User: The target is an XRE family transcriptional regulator from the Terrabacteria group, possibly just one domain of it.

Target: MVGDVEVDGERLRRLRRERALSQQGLKRIAGVAQSTISELESGKRSAKLRTVRILAEALGVEPKELMKQTRARSSQASRRGTAAEG

Starting nanobody: QVQLVESGGGSVQAGGSLRLSCAASGVTLPLISMGWFRQAPGKQREFVAAINVGTGTTYYADSVKGRFTITRDNAKNTMYLQMDSLKPEDTAVYYCNAIQYDPSRRLNSYWGQGTQVTVSS

Modelled complex:
């Protein structure tokens, strides 16, 4: 693994709240520190892929649902905001 | 296994009220939460409300806050959605959702068949 992944903090918060879980409730299920959950939701940090997978499993979603979606990663050469962005 | 049956849908004039029910059966492991989602024709399914089974804490979408109230009868594994001040924009199929914690540390999600709510202007 080359580094941390960027987490879609707003989506993480939404998915947690849709399951009626507090941050402490998600900590209990996922085993991830509450401070980490809070920082990820507010966009203050990235996460290791392992952490993303643990949170996704706890929420019953695919890891990709917790990651920021950027088209620059799927196409080389930083194609600036174009139709390639689906 | 968990089965969810919705009821209480129907047609009502704008400003009216409806009460939806969702009965859960086959519950052999504790539920974590129950909730409601809705889907209007041509739109993505959207969150409406949820309630934590253990704490009773509730969460609402901004579009329904103050108009809808979610409650639960723990003894019957039945959840209710009181919908007041209904608007045509609330027209949708409403789906009951339940979240169950599996001992293998995984949440399982269950869905009902949906009940139609139609609000006429």
């Amino acid at each position: 693994m080359v580094g941390d992944v960027e987490v879609d903090g707003e989506r993480l918060r939404r998915l947690r709240r849709e399951r009626a879980l507090s941050q402490q409730g998600l900590k209990r299920i996922a085993g991830v520190a509450q401070s980490t959950i809070s920082e990820l939701e507010s966009g203050k940090r990235s996460a290791k892929l392992r952490t993303v997978r643990i949170l996704a499993e706890a929420l019953g979603v695919e890891p990709k649902e917790l990651m920021k979606q950027t088209r620059a990663r799927s196409s080389q050469a930083s194609r600036r905001g174009t139709a390639a962005e689906g | 296994q968990v089965q969810l049956v919705e009821s209480g849908g129907g047609s009502v004039q704008a400003g009216g009220s409806l009460r939806l029910s969702c009965a859960a059966s086959g519950v052999t492991l504790p539920l974590i939460s129950m909730g409601w989602f809705r889907q209007a024709p041509g739109k993505q399914r959207e969150f409406v409300a949820a309630i934590n089974v253990g704490t009773g804490t509730t969460y609402y979408a901004d579009s329904v806050k103050g108009r809808f109230t979610i409650t639960r009868d723990n003894a019957k594994n039945t959840m209710y959605l009181q919908m007041d001040s209904l608007k045509p924009e609330d027209t949708a199929v409403y789906y009951c959702n339940a979240i169950q914690y599996d001992p293998s540390r995984r949440l399982n999600s269950y869905w009902g068949q949906g009940t139609q709510v139609t609000v006429s202007s």

How does this design sit on the target?

Advisor: The structures are computed, and every effect on binding comes from calculation rather than experiment. Numbering runs sequentially along each chain, without an antibody scheme.

The binder cups the end of a target helix and the following loop. Its S33, N52 and Y59 hydrogen-bond to the backbone of target R19, A20 and L21, respectively. Framework residues F37 and F47 rest against target E18. In CDR3, I99 meets target R19, Y101 meets I29, R106 meets E57, and L107 covers A58 and L59.

User: Taking substitutions in the binder, each on the best design so far as parent, what does Y59H in CDR2 do?

Advisor: It is expected to reduce affinity. Y59 lies against target R17 and A20 while bonding to L21. Histidine keeps only R17, and the pose shifts. The shorter side chain probably cannot span this stretch as tyrosine does.

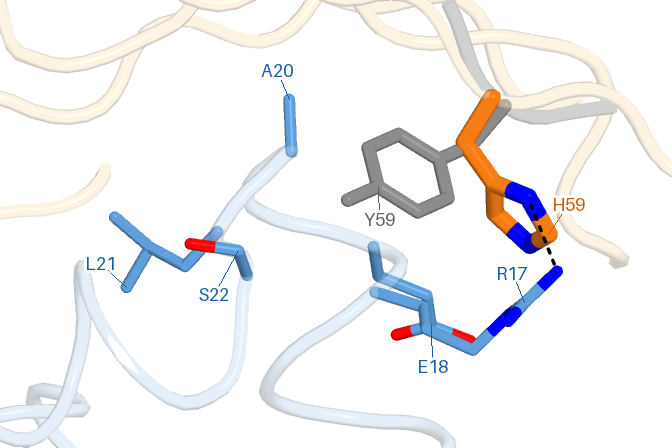
Y59H near target R17, E18, A20, L21 and S22, with the old side chain gray, the new one orange and target residues blue. The close-ups each come from a single predicted structure, whose polar contacts are dashed; the text follows the consensus of the predictions, so the two can differ.

User: What about N52V+R106T, in CDR2 and CDR3?

Advisor: Predicted affinity decreases sharply. In the parent, N52 touches and hydrogen-bonds to target A20, and R106 leans on E57. Valine's side chain cannot make that bond, and threonine is short and uncharged. The variant has no reliable placement, and either substitution could be responsible.

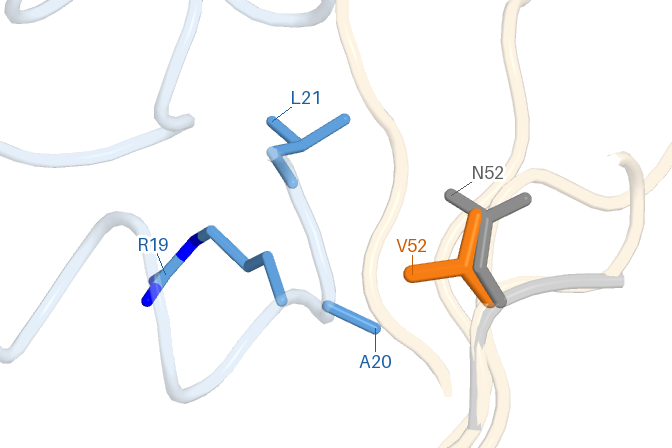
N52V overlaid on the parent's pose, near target R19, A20 and L21.

User: And N52D?

Advisor: The calculation disfavors it and finds no dependable binding mode. Aspartate is about the size of asparagine but is charged and lacks its hydrogen-bond donor. A plausible inference is that the backbone of target A20 needs that donor.

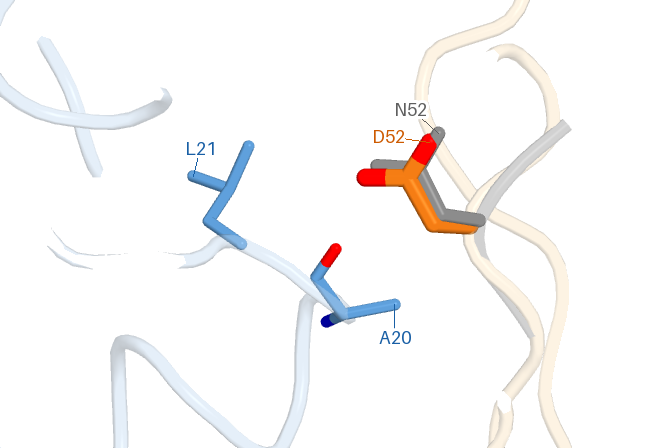
N52D overlaid on the parent's pose, near target A20 and L21.

User: How does I51D, also in CDR2, fare?

Advisor: It is predicted to be very damaging. I51 only grazes target A20, so lost contact hardly explains why the variant cannot be placed with confidence. This position usually faces the nanobody core, where a charge might unsettle CDR2.

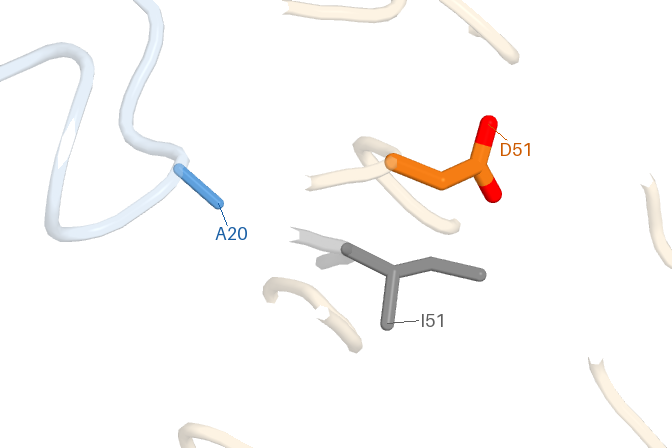
I51D with target A20.

User: What happens with S33I+S104Y, in CDR1 and CDR3?

Advisor: The pair is predicted to diminish binding greatly, leaving the pose uncertain. Isoleucine adds bulk and removes the hydroxyl suited to bonding with the backbone of target R19. S104 has no lasting target contact to lose, but the tyrosine may still contribute to the result.

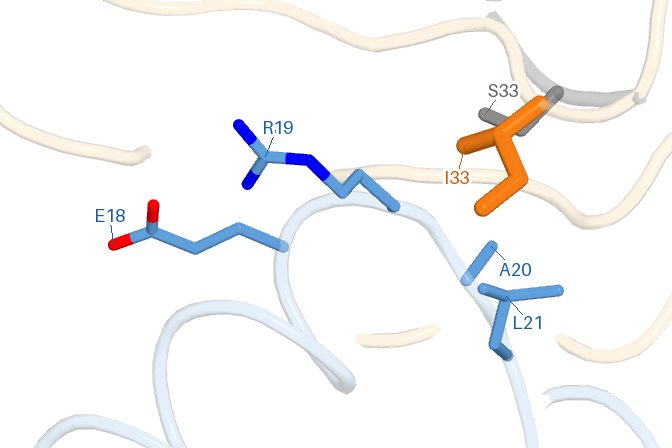
S33I overlaid on the parent's pose, near target E18, R19, A20 and L21.

User: And S33N+N52D?

Advisor: This is strongly disfavored, and no clear pose emerges. Both replaced residues bond to the target backbone, at R19 and A20. N52D alone is predicted to cost less, suggesting that asparagine, though polar, is too large to stand in for S33.

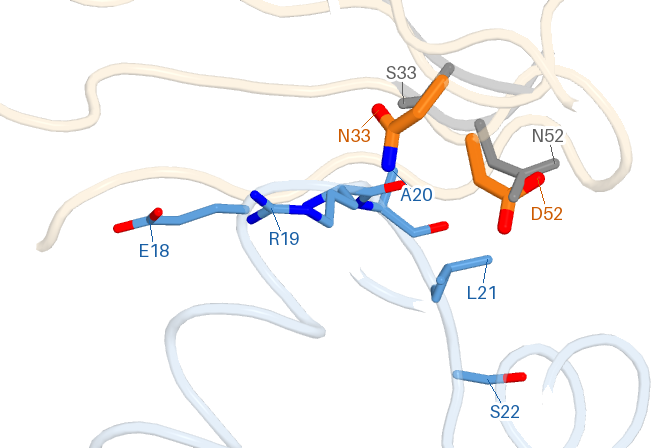
S33N+N52D overlaid on the parent's pose, near target E18, R19, A20, L21 and S22.

User: What does Y59L do?

Advisor: It is expected to reduce affinity substantially, with no trustworthy model of the complex. Leucine offers a nonpolar surface but lacks tyrosine's flat ring, reach and hydroxyl. Hydrophobicity alone seems insufficient along target R17, A20 and L21.

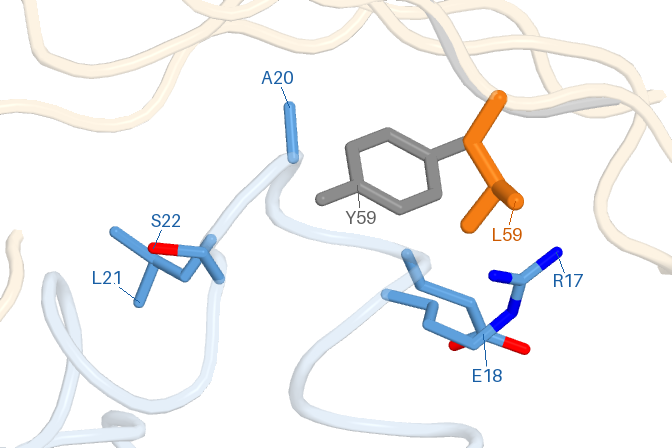
Y59L overlaid on the parent's pose, near target R17, E18, A20, L21 and S22.

User: How about N52D+R106Y?

Advisor: Predicted affinity falls steeply, and the docking is unresolved. Besides losing the donor facing target A20, the variant loses a positive charge beside E57. It fares worse than N52D alone, so tyrosine probably suits that acidic neighbor less well than arginine, at least in this combination.

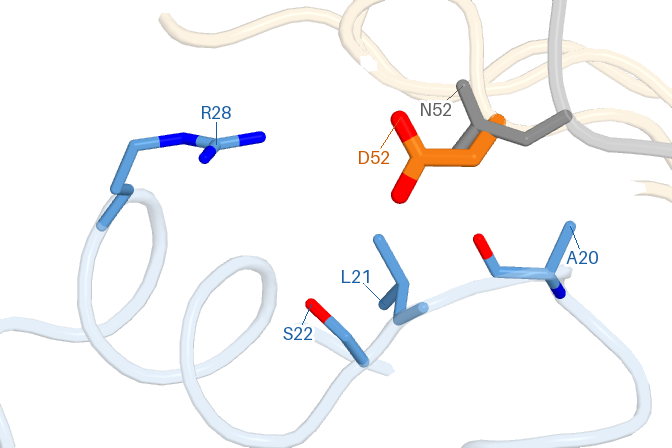
N52D with target A20, L21, S22 and R28.

User: And Y59E?

Advisor: It is predicted to diminish binding. Glutamate stays against target R17 and forms a salt bridge with it, but gives up the A20 contact and the L21 hydrogen bond. Pairing charges apparently does not repay the loss of tyrosine's broader coverage.

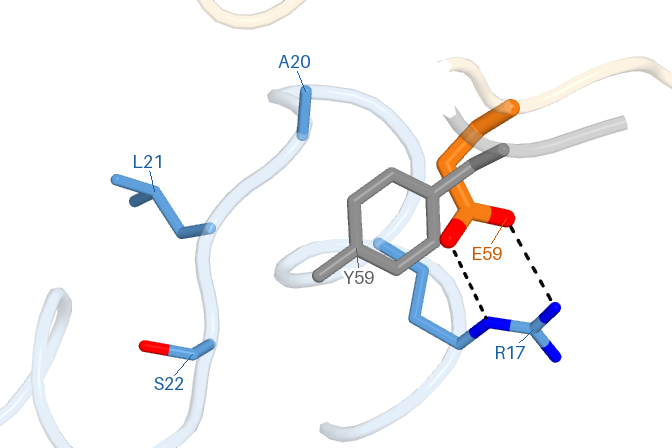
Y59E with target R17, A20, L21 and S22.

User: What about L107I in CDR3?

Advisor: It is expected to enhance affinity, and this variant becomes the parent. Isoleucine covers target A58 and L59 just as leucine does, while binder Y59 loses its bond to L21. The contacts do not explain the gain, though they suggest that this bond is only part of what tyrosine offers.

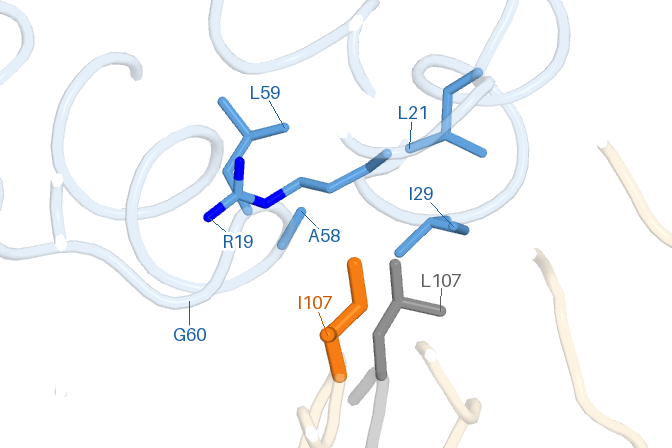
L107I with target R19, L21, I29, A58, L59 and G60.

User: What does I99H+Y101E, both in CDR3, do?

Advisor: The calculation favors it, so both substitutions join L107I in the parent. H99 keeps the contact with target R19, and E101 the one with I29. The pose shifts: N52 settles against A20, Y59 regains its bond to L21, and the I107 backbone bonds to that of A58. Better overall seating may explain the gain, but neither substitution can be credited alone.

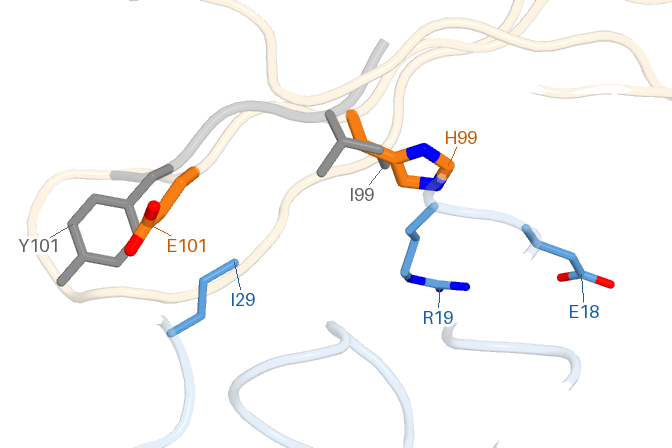
I99H+Y101E with target E18, R19 and I29.

User: And I32R+I107F, in CDR1 and CDR3?

Advisor: A large decrease in affinity is predicted, with no convincing pose. In the parent, I32 touches target L21, while I107 nestles among I29, A58 and L59. A charge beside the leucine or a bulky ring in that nonpolar patch could each be disruptive.

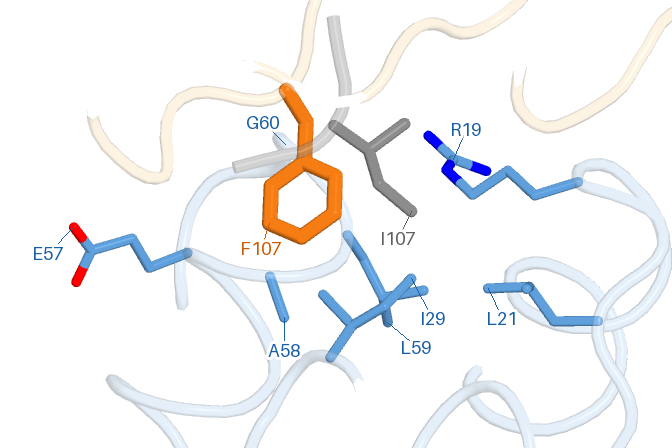
I107F overlaid on the parent's pose, near target R19, L21, I29, E57, A58, L59 and G60.

User: How does S33M+R105S fare?

Advisor: It is predicted to be highly damaging, and its placement is unreliable. Methionine cannot reproduce serine's bond to target R19, while R105 only brushes I29 and A58. Every variant replacing S33 fares badly, which suggests a need for a small hydroxyl side chain, although each carries another substitution too.

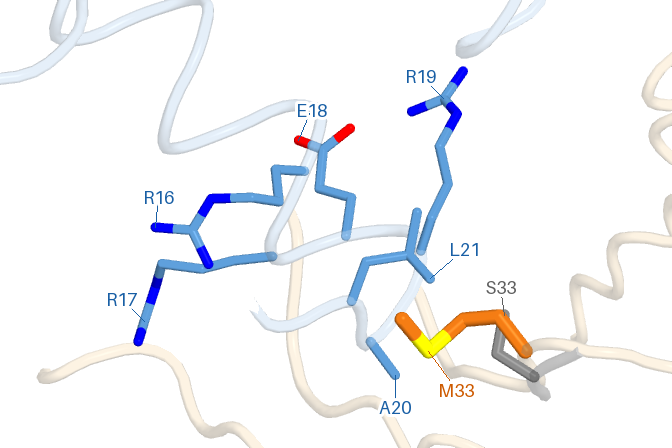
S33M overlaid on the parent's pose, near target R16, R17, E18, R19, A20 and L21.

User: What about I51Y+I107Q?

Advisor: The calculation strongly disfavors it and settles on no pose. I51 scarcely reaches target A20, but tyrosine could crowd the binder's own core. Glutamine would bring a polar amide to the nonpolar I29, A58 and L59. These possible causes cannot be separated.

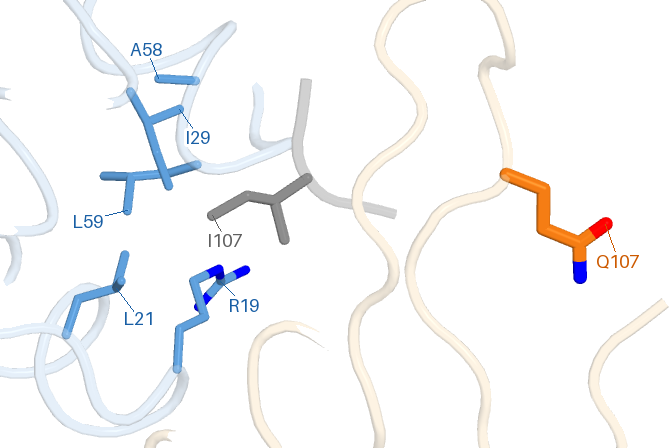
I107Q overlaid on the parent's pose, near target R19, L21, I29, A58 and L59.

User: And I107L+N108H, in CDR3?

Advisor: Predicted affinity increases, making this the parent. The restored leucine keeps the I29 contact and the backbone bond to A58, but its side chain trades target A58 and L59 for R19. Binder A50 gains contact with A20, and E101 leaves I29. Neither asparagine nor histidine at 108 touches the target consistently. Since isoleucine is favored in the starting background, the gain may depend on H108 or the altered surroundings.

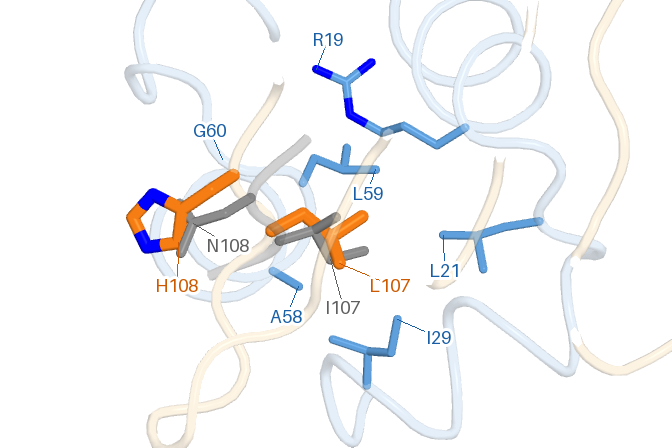
I107L+N108H with target R19, L21, I29, A58, L59 and G60.

User: What does H99R do?

Advisor: It is expected to reduce affinity, so H99 stays. Arginine still lies against target R19 but brings a positive charge close to it, and binder A50 loses contact with A20. Repulsion is a likely cause, since isoleucine and the mostly neutral histidine both fit here.

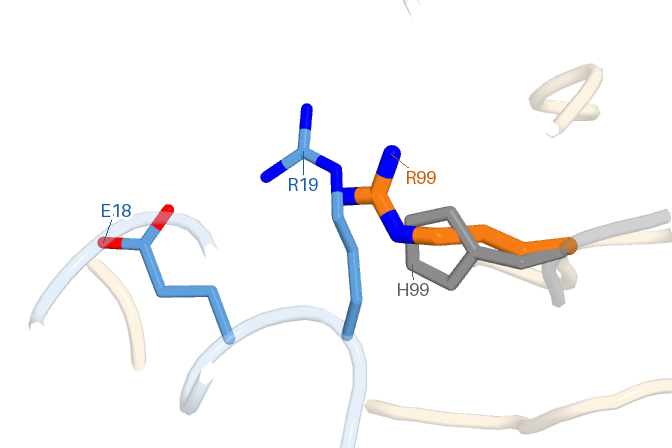
H99R with target E18 and R19.

User: Which design is best overall?

Advisor: The one carrying I99H+Y101E+N108H, with position 107 back at leucine. It is predicted to bind much better than the start, though the modelled interface is only moderately certain.

Final nanobody: QVQLVESGGGSVQAGGSLRLSCAASGVTLPLISMGWFRQAPGKQREFVAAINVGTGTTYYADSVKGRFTITRDNAKNTMYLQMDSLKPEDTAVYYCNAHQEDPSRRLHSYWGQGTQVTVSS

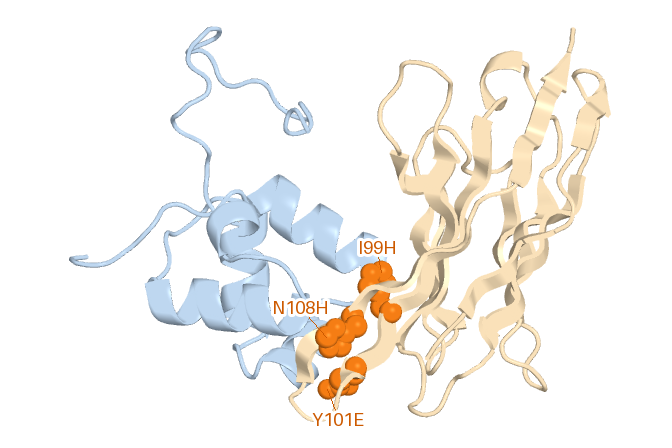
The final complex, with the target pale blue, the binder pale orange and side chains that differ from the start as orange spheres.

User: What does this target want from a binder?

Advisor: The predictions favor hydrogen bonds to the exposed target backbone around R19 to S22. These come from a small hydroxyl at binder 33, an amide at 52 and tyrosine at 59, which also covers target R17 and A20. F37 and F47 supply aromatic surfaces against target E18, though neither is varied.

In CDR3, they favor an uncharged residue at 99 beside target R19, and leucine or isoleucine at 107 near target I29 and A58. Binder E101 forms a salt bridge with target R28 in the final model, although its separate contribution is unknown.

They disfavor aspartate at binder 51 or 52, arginine at 99, and histidine, leucine or glutamate at 59. With less certainty, because the evidence comes from paired substitutions, they also argue against enlarging S33, replacing R106, or putting an aromatic or polar side chain at 107.